# Fitting a minibinder to a DUF2378 family protein

The starting design was an 87-residue minibinder with two strands and two helices facing its target, a DUF2378 family protein from Polyangium.

Target sequence: MQAVEPGRVVSKVRSLDELVGAHPESLRRIYAAGSALDPSSIGEGRGRVLALVAAPGAFLAVRSLVRLLATDLLPWEGKAIESEIGWNLLKGGRRVAPFRVERAESSLDGGPTLVFRYDDPAQGHAWPVRALRDELRSITPGLGIGPVIFDQGGAPRVIAWWGLSFSR

Starting binder: GAKKYAEKIVKSYLDLNGKIIAQVFLLAIDDPEKARRALRVLDEIKKQLEKAVEATDNEEEKILTKGHIKLVDKIKEFLEEFLEENS

Modelled complex:
């Protein structure tokens, strides 16, 4: 009956590249153990898509796609966070697709998290983009992961996992 | 139902990356052989995704997996356009 203590990871995650292609359930467990972030601690970060949610039989194919997206084929480089507003960063440093930044409760577990919302009317995102939200928690200093969530009508669904590296 | 959710999720991916993907041709891909290799990998990925769609009875899983097929097709479009302009 002895509960297994939450296992100490044999080695800490040192970069997002270690998580690219990881199984969504593993990322969910790592996220659940993560800590709330202060948005002022981020600045500009380099990003990765870590996983896409799909049918179980698609895991290897989706992992291959995620690894391909971790190359220069995906022009998204990460995010820049300035207080209550952030931007997605493209190659060359271009800022696009702004979002609102807030501390809120995770739709996955109710615990504190950092939320990026695309539904501010002043930013003018069309549906379905405005139904997207990202969540982010620190898993080690300078490294965070979280879900990409599609939320329509209060029915949130995780569609992908992503991460941000903001230490050099 | 669930079919309409997956179509919305697919559009969400494409809309978020729509403007972003256009820059890939200008900034990221500079080697026709790299682009051809990526196309071959994407073809294999698509075949495996199609098999996974047929293997699941779960409608939500099917629709999300079909969404990834559409994303693959969009990436292929950009790579093919690159090759056409640089052949």
């Amino acid at each position: 009956m002895q509960a297994v203590e939450p296992g100490r990871v044999v080695s800490k995650v040192r970069s997002l590249d270690e998580l690219v292609g990881a199984h969504p359930e593993s990322l969910r467990r790592i996220y659940a153990a993560g800590s709330a972030l202060d948005p002022s601690s981020i600045g500009e970060g380099r990003g990765r898509v870590l996983a896409l949610v799909a049918a179980p039989g698609a895991f290897l194919a989706v992992r291959s796609l995620v690894r391909l997206l971790a190359t220069d084929l995906l022009p998204w480089e990460g995010k820049a966070i300035e207080s209550e507003i952030g931007w997605n960063l493209l190659k060359g440093g271009r800022r696009v697709a702004p979002f609102r930044v807030e501390r809120a409760e995770s739709s996955l577990d109710g615990g504190p998290t950092l939320v990026f919302r695309y539904d501010d009317p002043a930013q003018g995102h069309a549906w379905p983009v405005r139904a997207l939200r990202d969540e982010l928690r620190s898993i080690t200093p300078g490294l965070g992961i979280g879900p990409v969530i599609f939320d329509q009508g209060g029915a949130p669904r995780v569609i992908a996992w992503w991460g941000l590296s903001f230490s050099r | 139902g669930a079919k309409k959710y997956a179509e919305k999720i697919v559009k969400s991916y494409l809309d978020l990356n729509g403007k972003i993907i256009a820059q890939v041709f200008l900034l990221a891909i500079d080697d026709p052989e790299k682009a051809r290799r990526a196309l071959r990998v994407l073809d294999e990925i698509k075949k495996q995704l199609e098999k996974a769609v047929e293997a699941t009875d779960n409608e939500e899983e099917k629709i999300l997996t079909k969404g990834h097929i559409k994303l693959v097709d969009k990436i292929k479009e950009f790579l093919e356009e690159f090759l056409e302009e640089n052949s």

The binder's first helix laid Leu42, Ile45 and Leu49 along a target helix bearing Ala61, Leu65 and Leu68. Its second helix followed the target loop from Val53 to Ala55, while its strands reached the target's Pro75, Trp127 and Phe150. Nothing was measured in a lab: every structure and every outcome here was computed.

## Along the target's helix

Applied to the starting design, L42K and E60A were predicted to disfavor binding. The binder's Leu42 had rested against the target's Leu68, and its Glu60 had formed a salt bridge with the target's Arg157. The variant could not be placed reliably. A charge beside a leucine, the lost ion pair, or both may have been responsible.

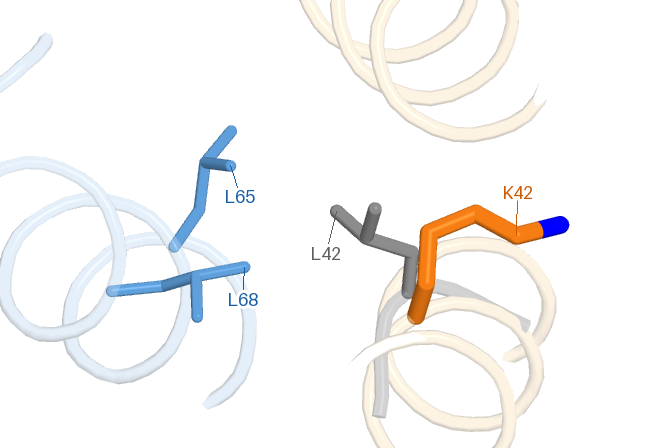
L42K near the target's Leu65 and Leu68, with the old side chain gray, the new one orange and target residues blue. In every panel, a dashed line is a polar contact in that particular model; only those that persist from model to model count as bonds in the text.

For the binder carrying I45Q and V72W, predicted association was strongly disfavored. The binder's Ile45 had nestled among the target's Ala61, Ser64 and Leu65, and its Val72 also met Leu65. No dependable arrangement emerged, perhaps because this largely oily patch received a polar amide and a bulky ring at once.

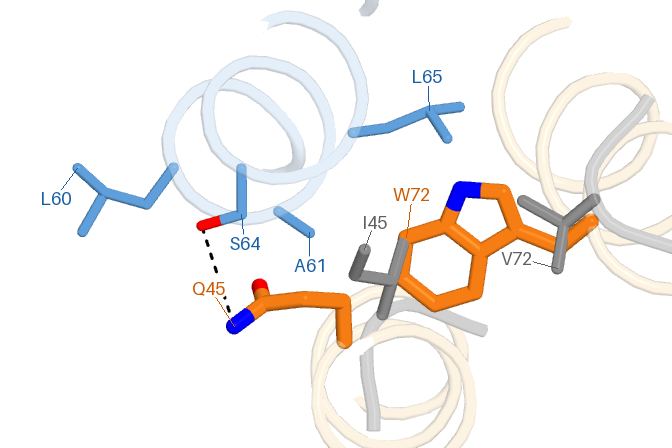
I45Q and V72W beside the target's Leu60, Ala61, Ser64 and Leu65.

## The target's loop and the helix beside it

Engineered into the starting design, L26I and L64M tightened predicted binding. Binder position 26 had no consistent contact with either side chain. Leu64 had only grazed the target's Val53 and Ile159, whereas the flexible Met64 settled against its Ala54.

The binder also shifted, bringing its Leu16, Phe25 and Ala28 against the target's Pro128, Leu74 and Pro75, respectively, while giving up contacts with the target's Trp127, Gly57 and Ala55. Neither replacement could be credited alone, and both were carried forward.

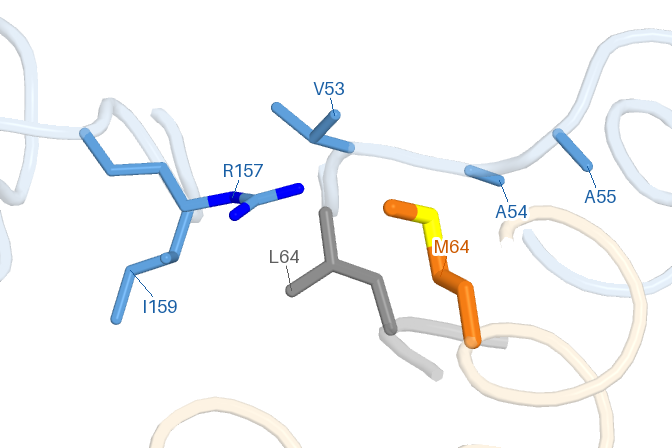
L64M among the target's Val53, Ala54, Ala55, Arg157 and Ile159.

Following T65Y, the modelled complex was much less stable than that of the best design so far. The binder's Thr65 had sat lightly against the target's Ala55 and Ala58, and with tyrosine the binder's position became uncertain. There was probably too little room beside those alanines for an aromatic ring.

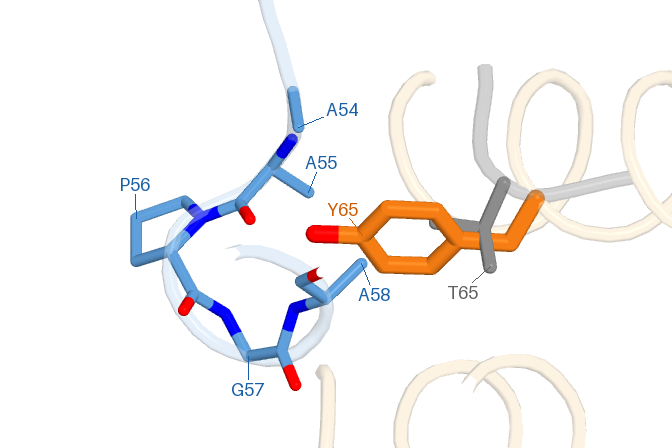
T65Y, laid onto the earlier design's pose, by target residues Ala54 through Ala58.

In the L42D variant, the binder's predicted hold was far weaker. Leucine had covered the target's Leu68, but aspartate left no trustworthy model of the complex. This replacement came alone, suggesting that the spot needed a fitting nonpolar partner: a carboxylate is costly to pull out of water against a leucine.

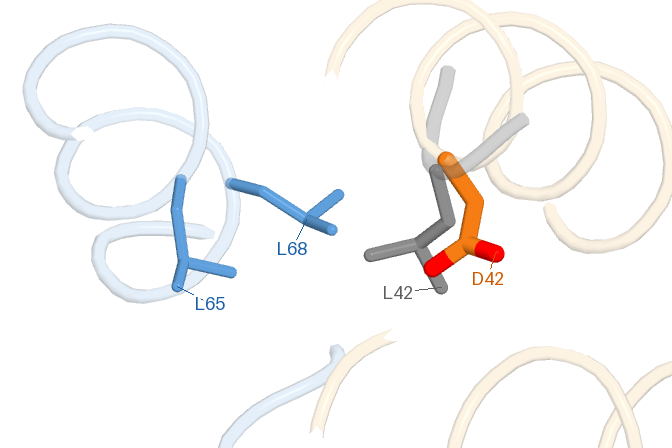
L42D near the target's Leu65 and Leu68.

Applied to the best design so far, A6I and A38S favored binding in the prediction. The binder's Ala6 had brushed the target's Arg157, while Ile6 had no lasting contact. Ser38 skimmed the target's Leu68 and Leu73 just as alanine had.

Elsewhere, the binder's Ser12 took over from Ile9 against the target's Phe150, and its Leu16 reached the target's Leu132. Contacts at the replaced positions did not explain the gain. Both replacements were kept.

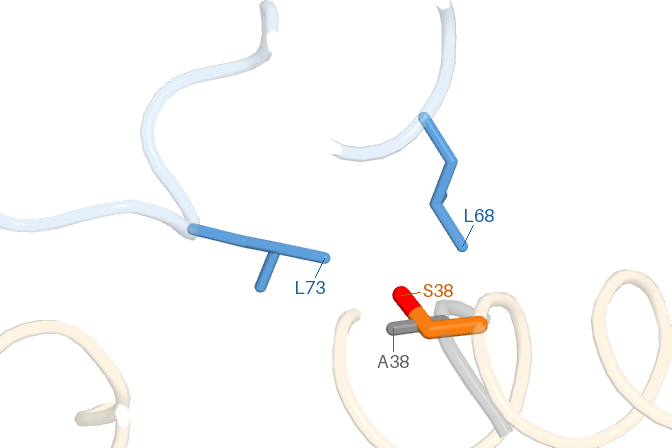
A38S beside the target's Leu68 and Leu73.

For the binder carrying L71I and V72M, computed association fell far below that of the best design so far. The binder's Leu71 had leaned on the target's Leu65, with Val72 just reaching it, and the variant found no clear placement. Both new side chains were hydrophobic, so shape may have mattered as much as oiliness.

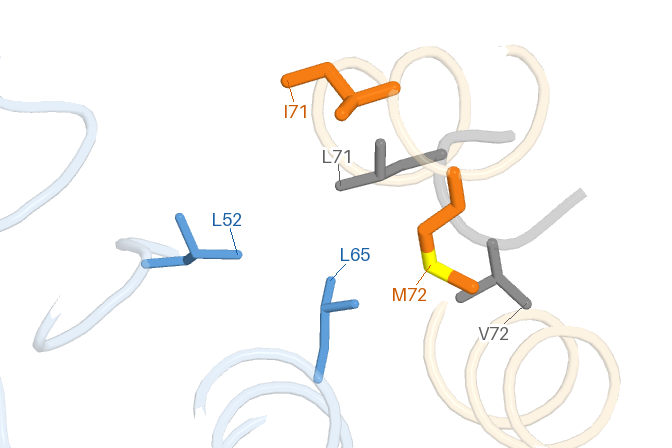
L71I and V72M near the target's Leu52 and Leu65.

## The binder's strands and neighboring helices

Engineered into the best design so far, L27Y and A28F greatly loosened predicted binding. The binder's Leu27 had lain just within reach of the target's Leu90, Lys91 and Arg94, and its Ala28 had sat against the target's Pro75. Neither new ring found a regular partner. The binder moved, losing contacts with the target's Trp127, Phe150 and Leu132, possibly because the larger side chains could not fit the old arrangement.

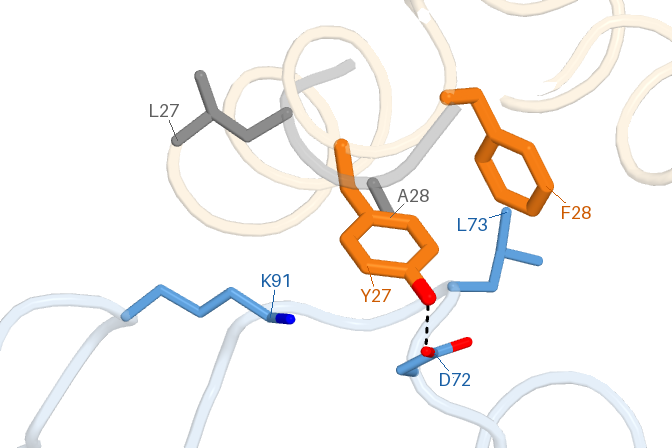
L27Y and A28F near the target's Asp72, Leu73 and Lys91, with the old binder laid onto the new pose.

Following E61Y and M64W, the complex was predicted to be far less stable. The binder's Tyr61 spread over the target's Ala54, Ala55 and Pro56, where glutamate had met only Ala55. Trp64 lay against the target's Ile159 instead of Ala54.

The binder gained contacts with the target's Gln152 and Trp127, but lost others with its Phe150 and Leu132, along with a salt bridge from binder Asp30 to target Lys91. Broader local contact may have come at the expense of the overall fit.

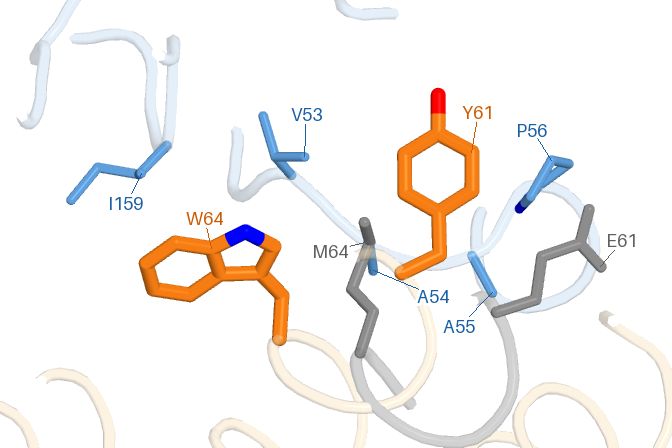
E61Y and M64W around the target's Val53 through Pro56 and Ile159.

In the F25Y and V72I variant, the modelled hold on the target was much weaker. The binder's Phe25 had rested on the target's Leu73, a contact that Tyr25 did not keep, although Ile72 met the target's Leu65 more fully than valine had.

New contacts formed with the target's Trp127, Pro128 and Phe150, while others with its Leu73, Pro75 and Lys91 disappeared. Tyrosine's hydroxyl might have suited the nonpolar surroundings poorly, but its effect was not isolated.

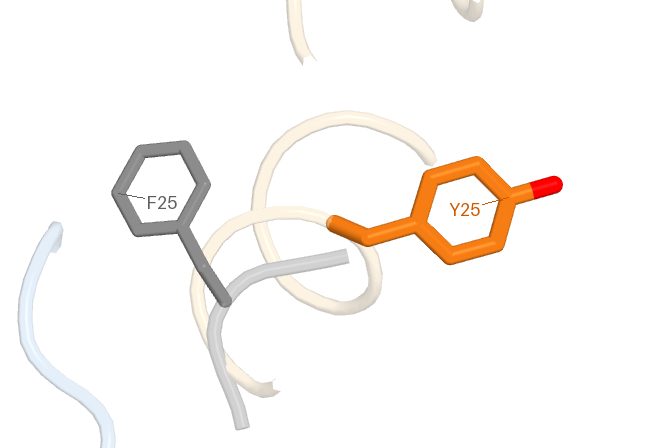
F25Y, with the old binder laid onto the new pose and no target residue close enough to be drawn.

Applied together, D15S and T65P strongly disfavored predicted binding. The binder's Asp15 had no stable partner, while Thr65 had bordered the target's Ala55 and Ala58. The variant's placement was unresolved. Proline, which cannot donate a backbone hydrogen bond, was the likelier culprit because it could have disrupted the second helix.

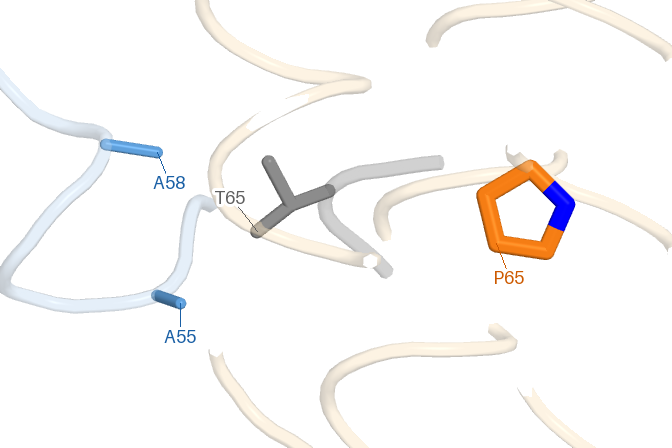
T65P, laid onto the earlier design's pose, beside the target's Ala55 and Ala58.

For the binder carrying K19L and L42Y, association was expected to be far poorer. The binder's Lys19 had glanced off the target's Trp127, and Leu42 had covered the target's Leu68. No convincing complex formed. With lysine and aspartate also appearing in poorer variants, position 42 seemed to prefer leucine's size and chemistry, though K19L could have contributed.

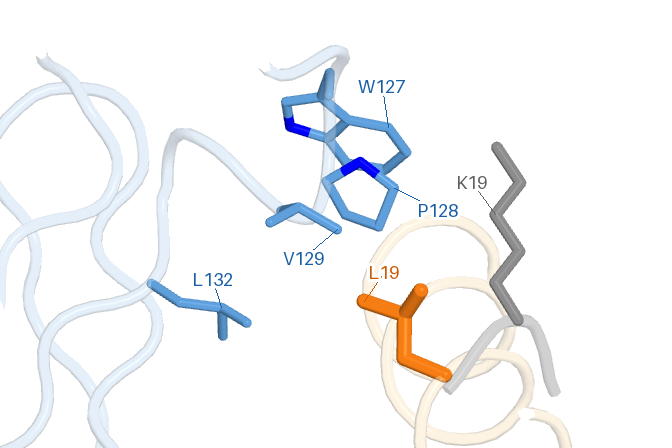
K19L, laid onto the earlier design's pose, near the target's Trp127, Pro128, Val129 and Leu132.

Engineered into the best design so far, I20P greatly tightened predicted binding and was carried forward. The binder's Ile20 had made a marginal contact with the target's Leu132, whereas Pro20 lightly touched its Trp127, Phe150 and Gln152.

The binder repositioned. Its Glu7 formed a salt bridge with the target's Arg94, and its Lys11 and Tyr13 met the target's Pro128 and Trp127, while Ser12 and Leu16 lost their earlier partners. Since proline itself touched so little, its restricted backbone probably helped by rearranging the strands.

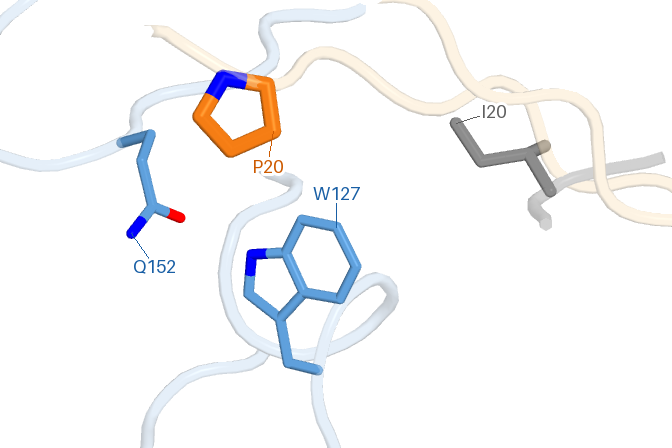
I20P near the target's Trp127 and Gln152, with the old binder laid onto the new pose.

## The binder's helices and the rim of the interface

Following K34R and I45F, the computed complex was much less stable than that of the best design so far. The binder's Lys34 had lain against the target's Asp72, and Ile45 among its Ala61, Ser64 and Leu65. The variant could not be positioned with any certainty. Arginine preserved the charge, so suspicion fell on phenylalanine. Like glutamine earlier, it may have been a poor substitute for isoleucine's compact, nonpolar shape.

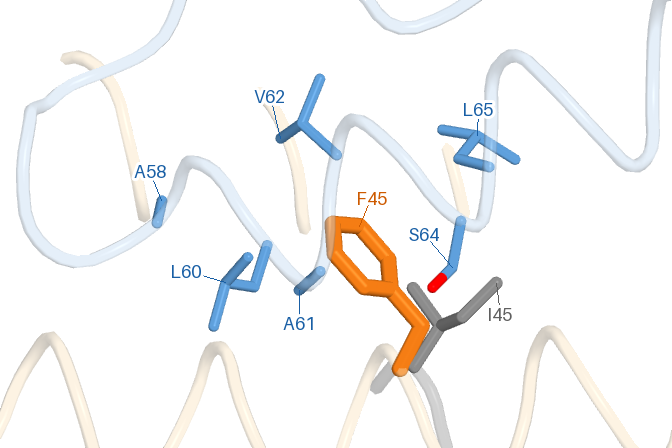
I45F, laid onto the earlier design's pose, near the target's Ala58, Ala61, Ser64 and Leu65.

In the Y5K and H68Q variant, the predicted hold was about unchanged, and the pair was not kept. The binder's Tyr5 had scarcely reached the target's Pro75, while Lys5 sat near the like-charged Arg94. The binder's Gln68 retained histidine's hydrogen bond to the backbone of the target's Val53 and its contact with Val62, but not Ala54. The binder's Leu27 also picked up the target's Leu73. Preserving the hydrogen bond may have mattered more than keeping the ring.

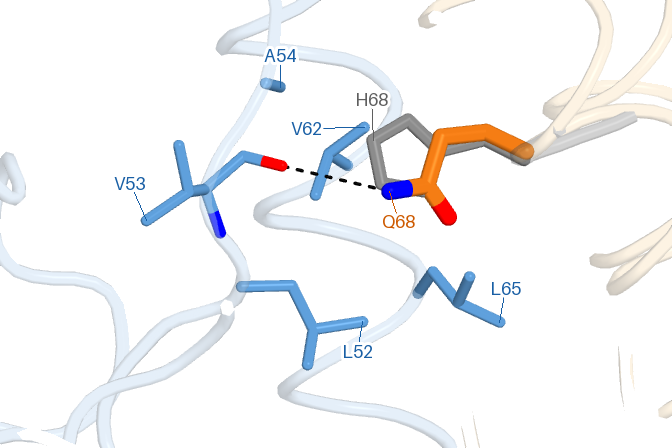
H68Q among the target's Leu52, Val53, Ala54, Val62 and Leu65.

Applied to the best design so far, L16W and M64Y were roughly neutral for predicted binding and were set aside. The binder's Trp16 lay against the target's Arg157, as leucine had, and added a hydrogen bond through its backbone. Tyr64 kept methionine's contacts with the target's Val53 and Ala54, and the binder's Lys19 reached the target's Ala155. Position 64 could evidently accommodate a ring, so bulk alone seemed an incomplete explanation for the earlier M64W variant.

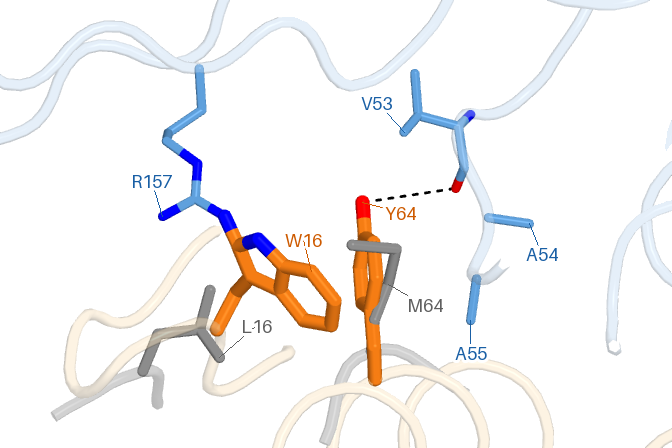
L16W and M64Y by the target's Val53, Ala54, Ala55 and Arg157.

For the binder carrying L16I and A52M, modelled association was about on par with the best design so far, which stayed in place. The binder's Ile16 made less contact with the target's Arg157 than leucine had, while Met52 extended alanine's contact with the target's Ala58 to Gly57. The binder's Lys19 gained the target's Ala155, and its Lys11 lost the target's Pro128. These small exchanges may have cancelled out.

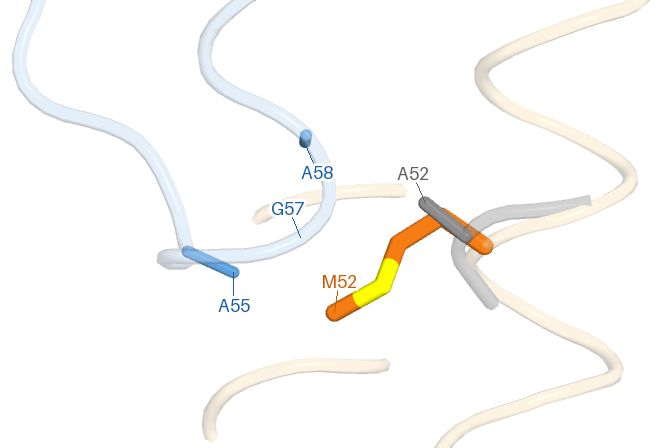
A52M near the target's Ala55, Gly57 and Ala58.

## The whole interface

The best design overall carried A6I, I20P, L26I, A38S and L64M. Its interface was modelled with confidence, and its predicted binding was far better than the starting design's.

Final binder: GAKKYIEKIVKSYLDLNGKPIAQVFILAIDDPEKARRSLRVLDEIKKQLEKAVEATDNEEEKIMTKGHIKLVDKIKEFLEEFLEENS

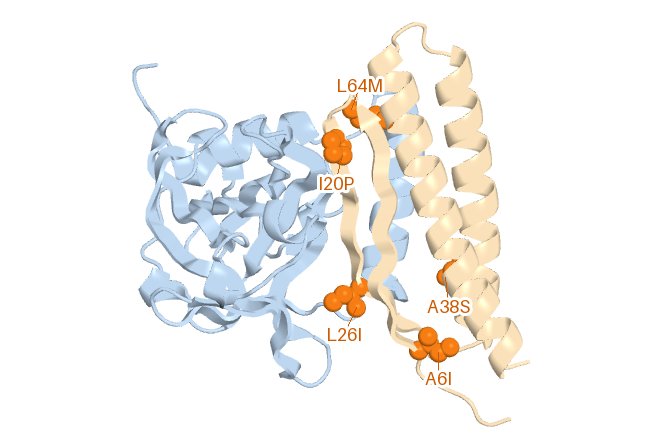
The final complex, with the target pale blue, the binder pale orange and side chains that differ from the start as orange spheres.

Against the target's Ala61, Leu65 and Leu68, the predictions favored aliphatic side chains: the binder's Leu42, Ile45, Leu49 and Val72. Along the target's Val53 loop, they favored keeping Thr65, with methionine or tyrosine at binder position 64 and a hydrogen-bonding histidine or glutamine at 68.

In the strands, the favored design had proline at 20, with Ile21 and Ala22 against the target's Phe150 and Phe25 among its Leu52, Leu69 and Leu74. The binder's small Ala28 hydrogen-bonded backbone to backbone with the target's Leu73, while Glu7 and Glu60 paired with the target's Arg94 and Arg157.

The predictions argued most directly against aspartate at binder position 42 and tyrosine at 65. Paired replacements also cautioned against proline at 65, rings at 27 and 28, tyrosine at 25, polar or aromatic residues at 45, and anything larger than valine at 72.